# Side-chain swaps in a nanobody against a nuclease

Target nuclease: MRESKIERDFCKYATKSGCIAYKFSSPARRGVPDRLIVCPNGVSFFIEFKNETGNLSVMQLREIQKLRDRGQRVYVCDHKGQAETILDLELTGAV

Starting nanobody, numbered sequentially along the chain: QVQLQESGGGLVQAGGSLRLSCAASGNPGDIPLMGWYRQAPGKEREFVAAINRSGRTIYADSVKGRFTISRDNAKNTVYLQMNSLKPEDTAVYYCASLRGDYWGQGTQVTVSS

The two are predicted to dock like this:
Amino acid sequence: MRESKIERDFCKYATKSGCIAYKFSSPARRGVPDRLIVCPNGVSFFIEFKNETGNLSVMQLREIQKLRDRGQRVYVCDHKGQAETILDLELTGAV
Amino acid sequence: QVQLQESGGGLVQAGGSLRLSCAASGNPGDIPLMGWYRQAPGKEREFVAAINRSGRTIYADSVKGRFTISRDNAKNTVYLQMNSLKPEDTAVYYCASLRGDYWGQGTQVTVSS
């Protein structure tokens, strides 16, 4: 429930900022991040939402590392201010 | 495993200054994006400032012109210089990697009027 609210609020913010927040899934792979964010000028990144007390599973940690090994930016967020700041930094190139 | 430790918090009169430090340990060599967040009682955690690997900075509007973030890569330390402090700056201040991998435990800043 808390992850759902944070994720929903972020997706609204991303849309207002000119991005598309795709729900990301892979039927053949467990532990992929929650969202792929696609923004103007070739900017894209992955974002995983967790609740305040939740930990990532071993499968999630492994998938995140595989994506990072391939040069992908993957963020793990537990509150909306963090996620909105990340989007702002991505759009300005300050990442 | 990286650990972040804040220091420098305390009680200060309005108009005063404090400097927060965030020391990273446990082989922190490549943390490209570091920042400060704060949380006042009964409020959501909010962004304060961030600095990337090359020293480029960004600030929340409420602190622009008053706060300065910097980093000393040789010491693996990030600083937040807070000037012209106001009672509304009262909060627990957290250092974090903005990737979400690491968070400090927080340091209390209290600004009295």

Every structure and binding outcome here was computed, with nothing measured experimentally.

## Phenylalanine in place of Arg99

This CDR3 swap was predicted to be harmful. Arg99 had rested against the target's Arg68 and Tyr75 and made a backbone hydrogen bond with its Val76. Phenylalanine removed a positive charge close to Arg68, yet the mutant could not be placed reliably, suggesting that relieving repulsion was not enough.

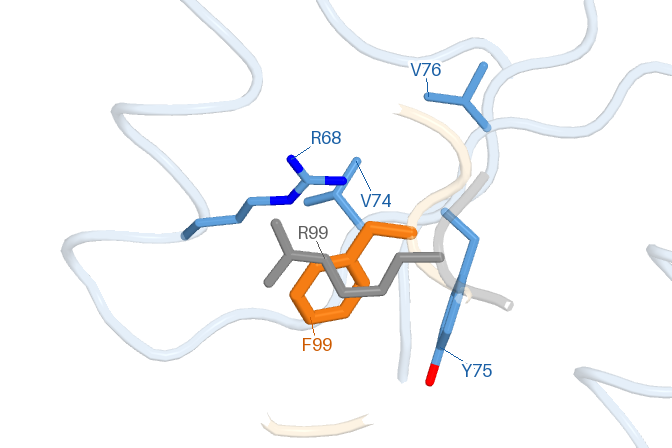
Phenylalanine in place of Arg99 near target Arg68, Tyr75 and Val76, with the old side chain gray, the new one orange and the target blue. Only one of the repeated predictions is pictured each time, with dashes for its possible hydrogen bonds; some don't hold up in repeat predictions, and the text doesn't count them.

## Leucine in place of Ile58

The predicted effect of this CDR2 swap was neutral. Isoleucine had touched the target's Leu89, whereas leucine touched its Thr85, apparently trading one nonpolar contact for another. The starting design remained the current lead.

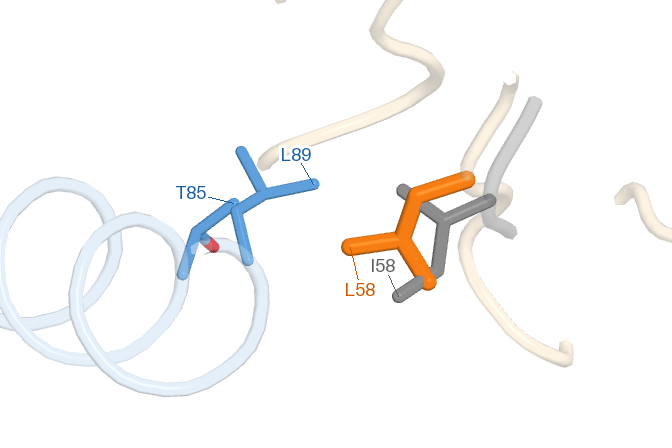
Leucine in place of Ile58, with target Thr85 and Leu89.

## Lysine in place of Arg56, valine in place of Arg99

Together these swaps gave a predicted loss. Arg56, in CDR2, had hydrogen-bonded to the backbone of target Thr92 and leaned on Ala94. Lysine offers fewer hydrogen-bond donors, and valine has less reach toward target Tyr75, but no dependable complex emerged to separate their effects.

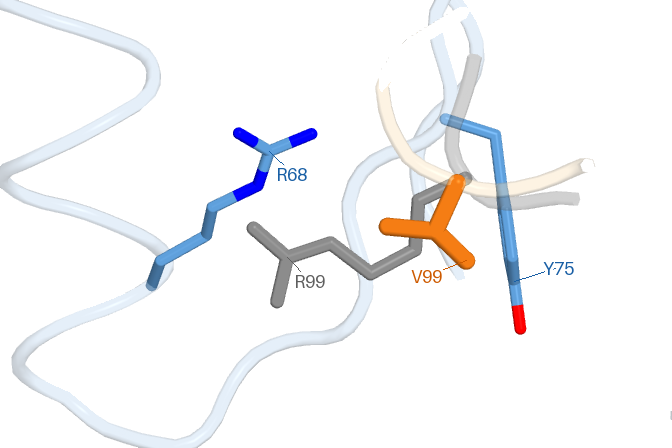
Valine in place of Arg99, with target Arg68 and Tyr75.

## Phenylalanine in place of Leu33, isoleucine in place of Leu98

This mutant was a poorer predicted binder. Leu33, in CDR1, had nestled against the target's Leu89 and Val95, while Leu98, in CDR3, only grazed the target. Both swaps preserved hydrophobicity, so shape may have mattered, though the binding mode was too uncertain to tell.

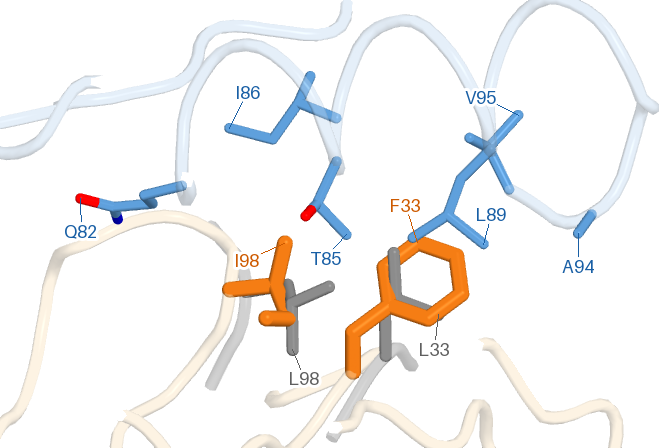
Phenylalanine in place of Leu33 and isoleucine in place of Leu98, with target Thr85, Ile86, Leu89 and Val95.

## Alanine in place of Asp101

This CDR3 swap brought a predicted gain and became the current lead. The salt bridge to target Arg68 disappeared, but Ala101 formed a backbone hydrogen bond with target Val76 and lay against Val76, Cys77 and Asp78. The binder's Tyr37, Arg56 and Trp103 gained hydrogen bonds to target Thr85, the Gly93 backbone and Asp78, respectively. A small, uncharged side chain may have let the loop settle closer.

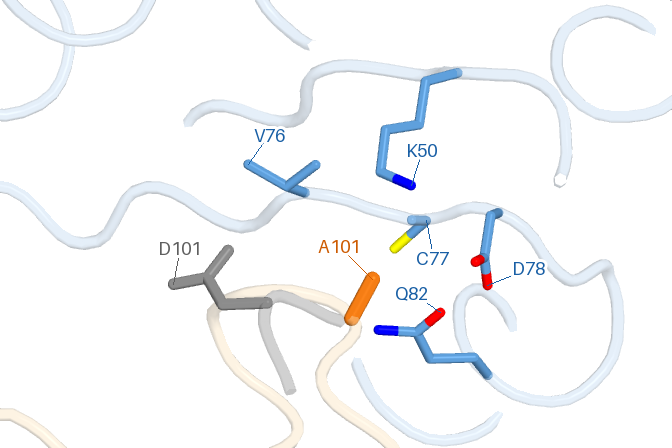
Alanine in place of Asp101 near target Val76, Cys77 and Asp78, with the old binder laid onto the new pose.

## Tyrosine in place of Ile58, methionine in place of Leu98

The pair was predicted to be very harmful. In the current lead, Ile58 touched target Leu89 and the backbone of Leu98 hydrogen-bonded to target Gln82. The mutant had no trustworthy placement, and the old contacts did not explain why.

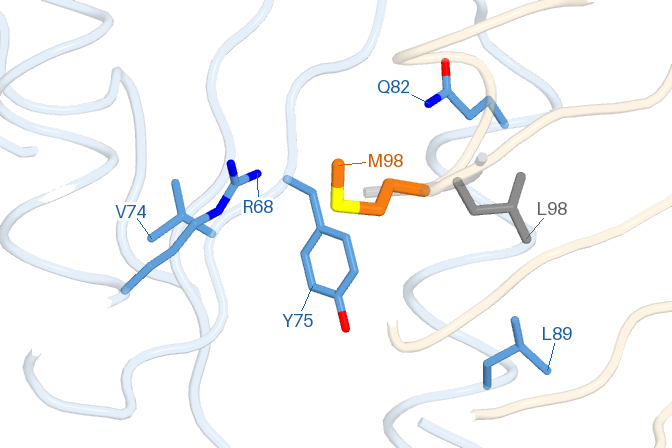
Methionine in place of Leu98 near target Tyr75, Gln82 and Leu89, with the mutant laid onto the earlier pose.

## Leucine in place of Arg99, tryptophan in place of Ala101

A large predicted loss followed. Both original residues had made backbone hydrogen bonds with target Val76, and the mutant found no convincing fit. Tryptophan may have been too bulky for alanine's spot, although leucine could also have contributed.

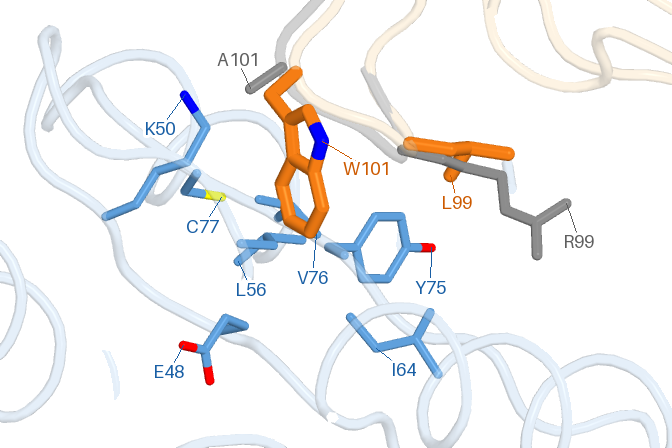
Leucine in place of Arg99 and tryptophan in place of Ala101 near target Lys50, Tyr75 and Val76, with the mutant laid onto the earlier pose.

## Serine in place of Ala50, tyrosine in place of Ile58

These CDR2 swaps made a better predicted binder, which was carried forward. Ser50 pressed against target Leu89, which alanine had only brushed, and Tyr58 kept its predecessor's contact there. The binder's Arg45 gained a hydrogen bond to target His79, while those from Tyr37 to target Thr85 and Ala101 to target Val76 were among the losses. Fuller coverage of Leu89 may have helped. Tyr58 had also featured in a large predicted loss, so its value seemed to depend on context.

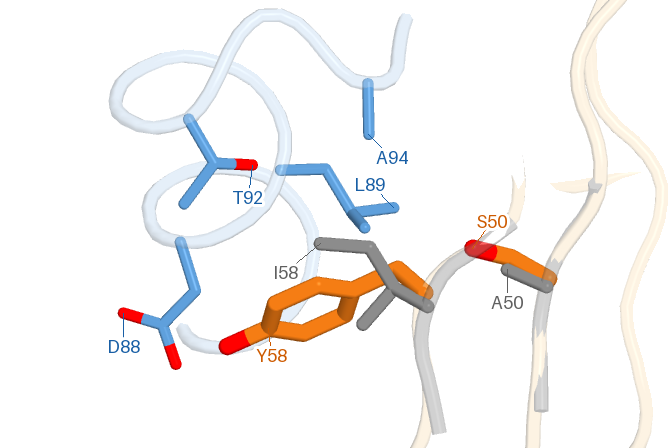
Serine in place of Ala50 and tyrosine in place of Ile58, with target Leu89 and Thr92.

## Arginine in place of Asn52

The predicted effect was strongly negative. Asn52, in CDR2, had sat against the target's Ala94 and Val95 and hydrogen-bonded to the Val95 backbone. The mutant's position was unresolved; arginine was probably too long to reproduce that close polar contact.

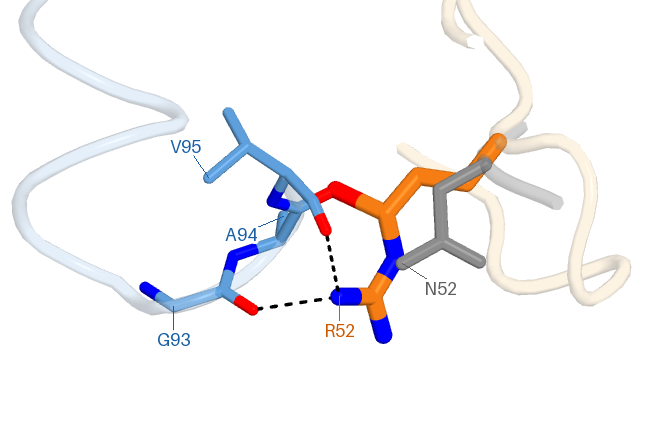
Arginine in place of Asn52, with target Gly93, Ala94 and Val95.

## Arginine in place of Tyr58, aspartate in place of Ala101

This combination was predicted to be harmful. Arg58 still touched target Leu89 and added a hydrogen bond to Thr92, while Asp101 restored the salt bridge to target Arg68. However, the binder lost hydrogen bonds from Arg45 to target His79 and from the Arg99 backbone to target Arg68. The new polar contacts apparently did not compensate.

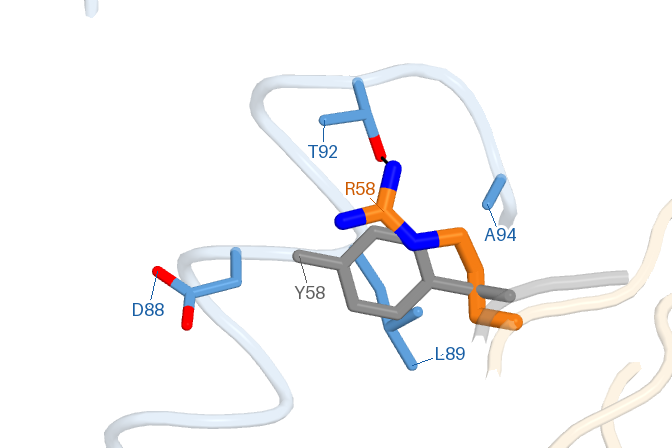
Arginine in place of Tyr58, with target Leu89 and Thr92.

## Serine in place of Arg56, methionine in place of Leu98

The predicted effect was positive, and this mutant became the current lead. Ser56 gave up arginine's contacts with target Thr92, Gly93 and Ala94, and Met98, like leucine, barely reached the target. The benefit may have been indirect, since the binder's Ala101 and Trp103 gained contacts with target Asp78 and Gln82, respectively.

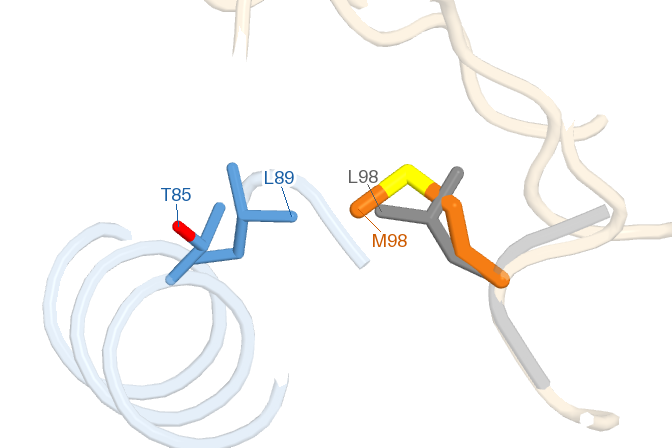
Methionine in place of Leu98, with target Thr85 and Leu89.

## Tyrosine in place of Arg99, aspartate in place of Ala101

These swaps were predicted to be helpful and were kept. Tyr99 retained arginine's packing against target Arg73 and Tyr75 and its backbone bond with Val76, and also lay against Arg68. Asp101 exchanged alanine's contacts for the salt bridge to target Arg68. The binder's Arg45 gained a salt bridge to target Asp78, although Trp103 lost its contacts.

A neutral ring beside an acid plausibly suited the target's two arginines. Neither swap could take sole credit: phenylalanine at 99 had been a predicted loss beside Asp101, so the hydroxyl or the intervening swaps may have mattered.

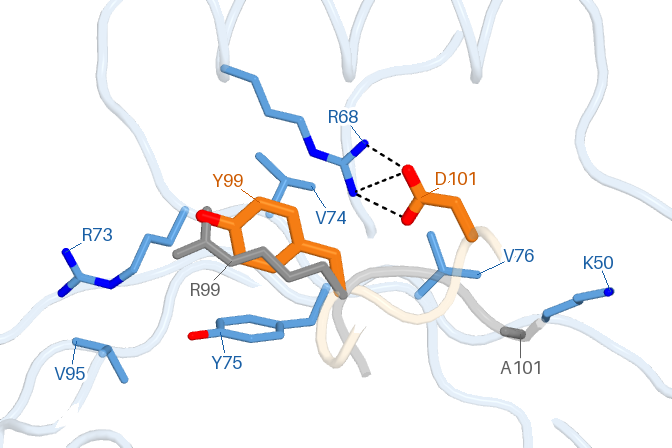
Tyrosine in place of Arg99 and aspartate in place of Ala101, with target Arg68, Arg73, Tyr75 and Val76.

## Asparagine in place of Leu33, serine in place of Asp101

This mutant was a far poorer predicted binder. It put a polar group where leucine had met target Leu89 and Val95, and removed the charge paired with target Arg68. Either could explain why no credible complex was obtained.

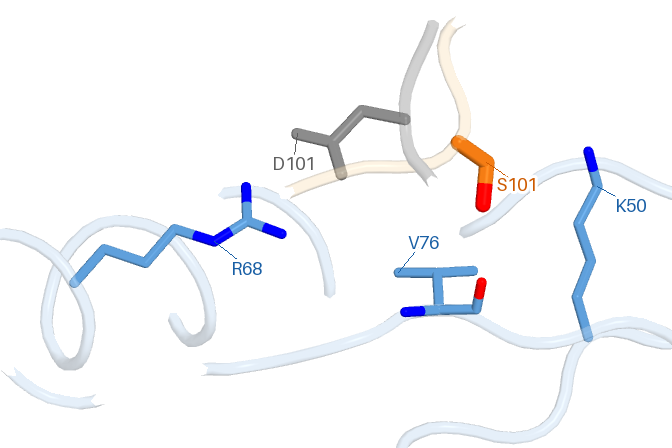
Serine in place of Asp101 near target Lys50, Arg68 and Val76, with the mutant laid onto the earlier pose.

## Threonine in place of Asp101

The swap produced a predicted loss. Threonine still reached target Arg68, but through a hydrogen bond instead of a salt bridge. In this background, the negative charge appeared to matter.

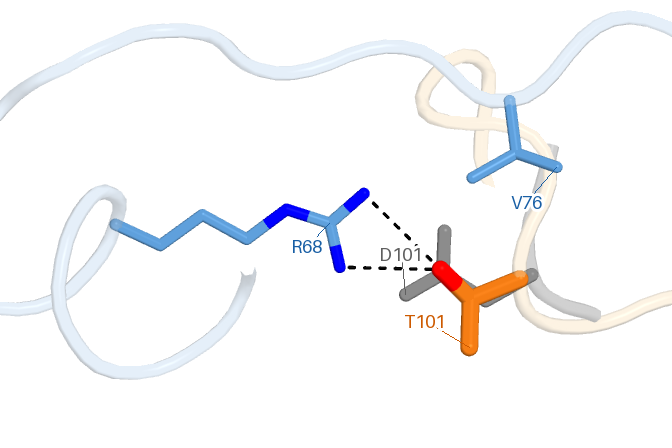
Threonine in place of Asp101, with target Arg68 and Val76.

## Arginine in place of Asn52, glutamate in place of Gly100

The predicted effect was severely negative, leaving no well-defined complex. Asn52's hydrogen bond to the target's Val95 backbone was again at stake, while Gly100, in CDR3, had only skimmed target Val76 and Gln82. Arginine alone had caused a large predicted loss, so glutamate's role remained unclear.

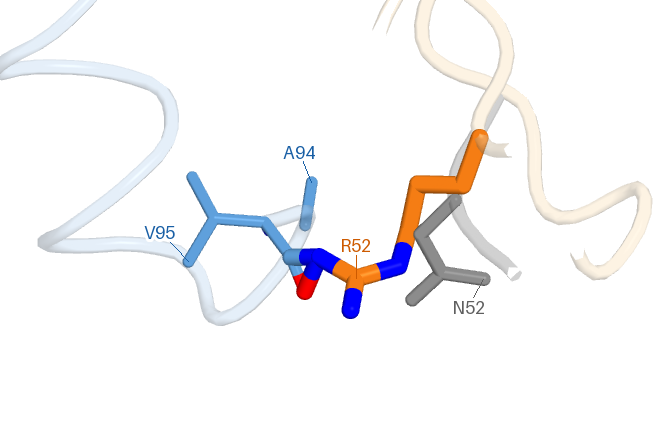
Arginine in place of Asn52, with target Ala94 and Val95.

## Tyrosine in place of Ser56, serine in place of Asp101

A large predicted loss resulted. Tyr56 touched target Ala94, as serine had in the current lead. Ser101 traded the salt bridge with target Arg68 for a backbone bond with Val76 and contact with Asp78, and the binder's Arg45 lost its salt bridge to that aspartate. Losing both ion pairs was a plausible cause, though Tyr56 was never tested alone.

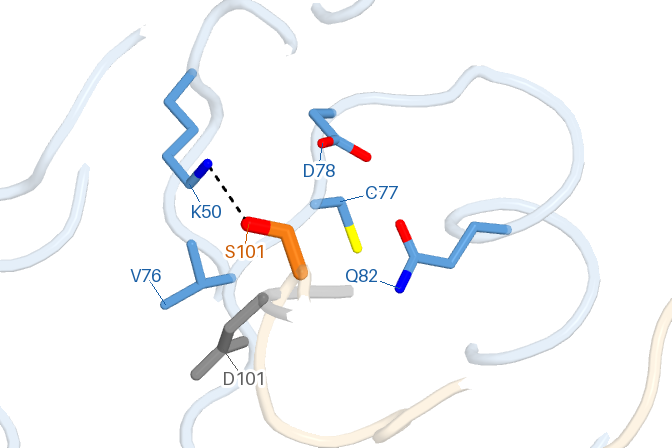
Serine in place of Asp101 near target Val76, Cys77 and Asp78, with the old binder laid onto the new pose.

## The final design and what the predictions favored

The best design was the mutant that introduced Tyr99 and restored Asp101. It also carried Ser50, Ser56, Tyr58 and Met98, and was a far better predicted binder than the start, with a confidently modelled interface.

Final nanobody: QVQLQESGGGLVQAGGSLRLSCAASGNPGDIPLMGWYRQAPGKEREFVASINRSGSTYYADSVKGRFTISRDNAKNTVYLQMNSLKPEDTAVYYCASMYGDYWGQGTQVTVSS

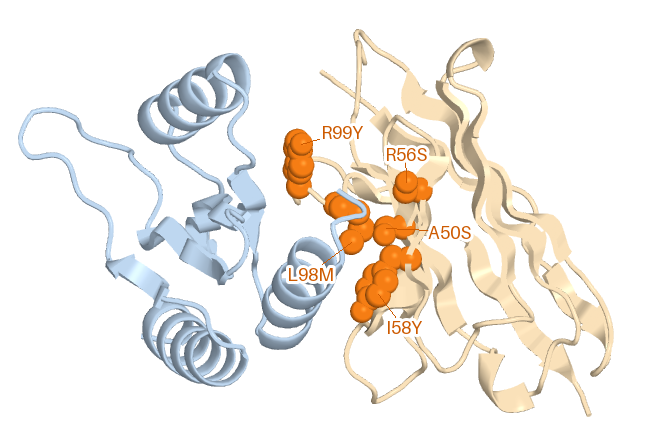
The final complex, with the target pale blue, the binder pale orange and side chains that differ from the start as orange spheres.

Around the target's Leu89, the predictions favored hydrophobic cover from the binder's Leu33 and Tyr58, with compact Asn52 bonding to the target's Val95 backbone. Framework residues contributed too, though neither was varied: Phe47 against target Thr85, and positively charged Arg45 with target Asp78 and His79.

At the target's Arg68, Arg73 and Tyr75, they favored the binder's Tyr99, backbone-bonded to target Val76, together with acidic Asp101. Alanine at 101 was a predicted gain only in the starting background, beside Arg99.

The clearest swaps to avoid were arginine at binder position 52, threonine at 101 alongside Tyr99, and phenylalanine at 99 in the starting design. Replacing Leu33 or putting serine or tryptophan at 101 also looked unfavorable, but only in paired swaps.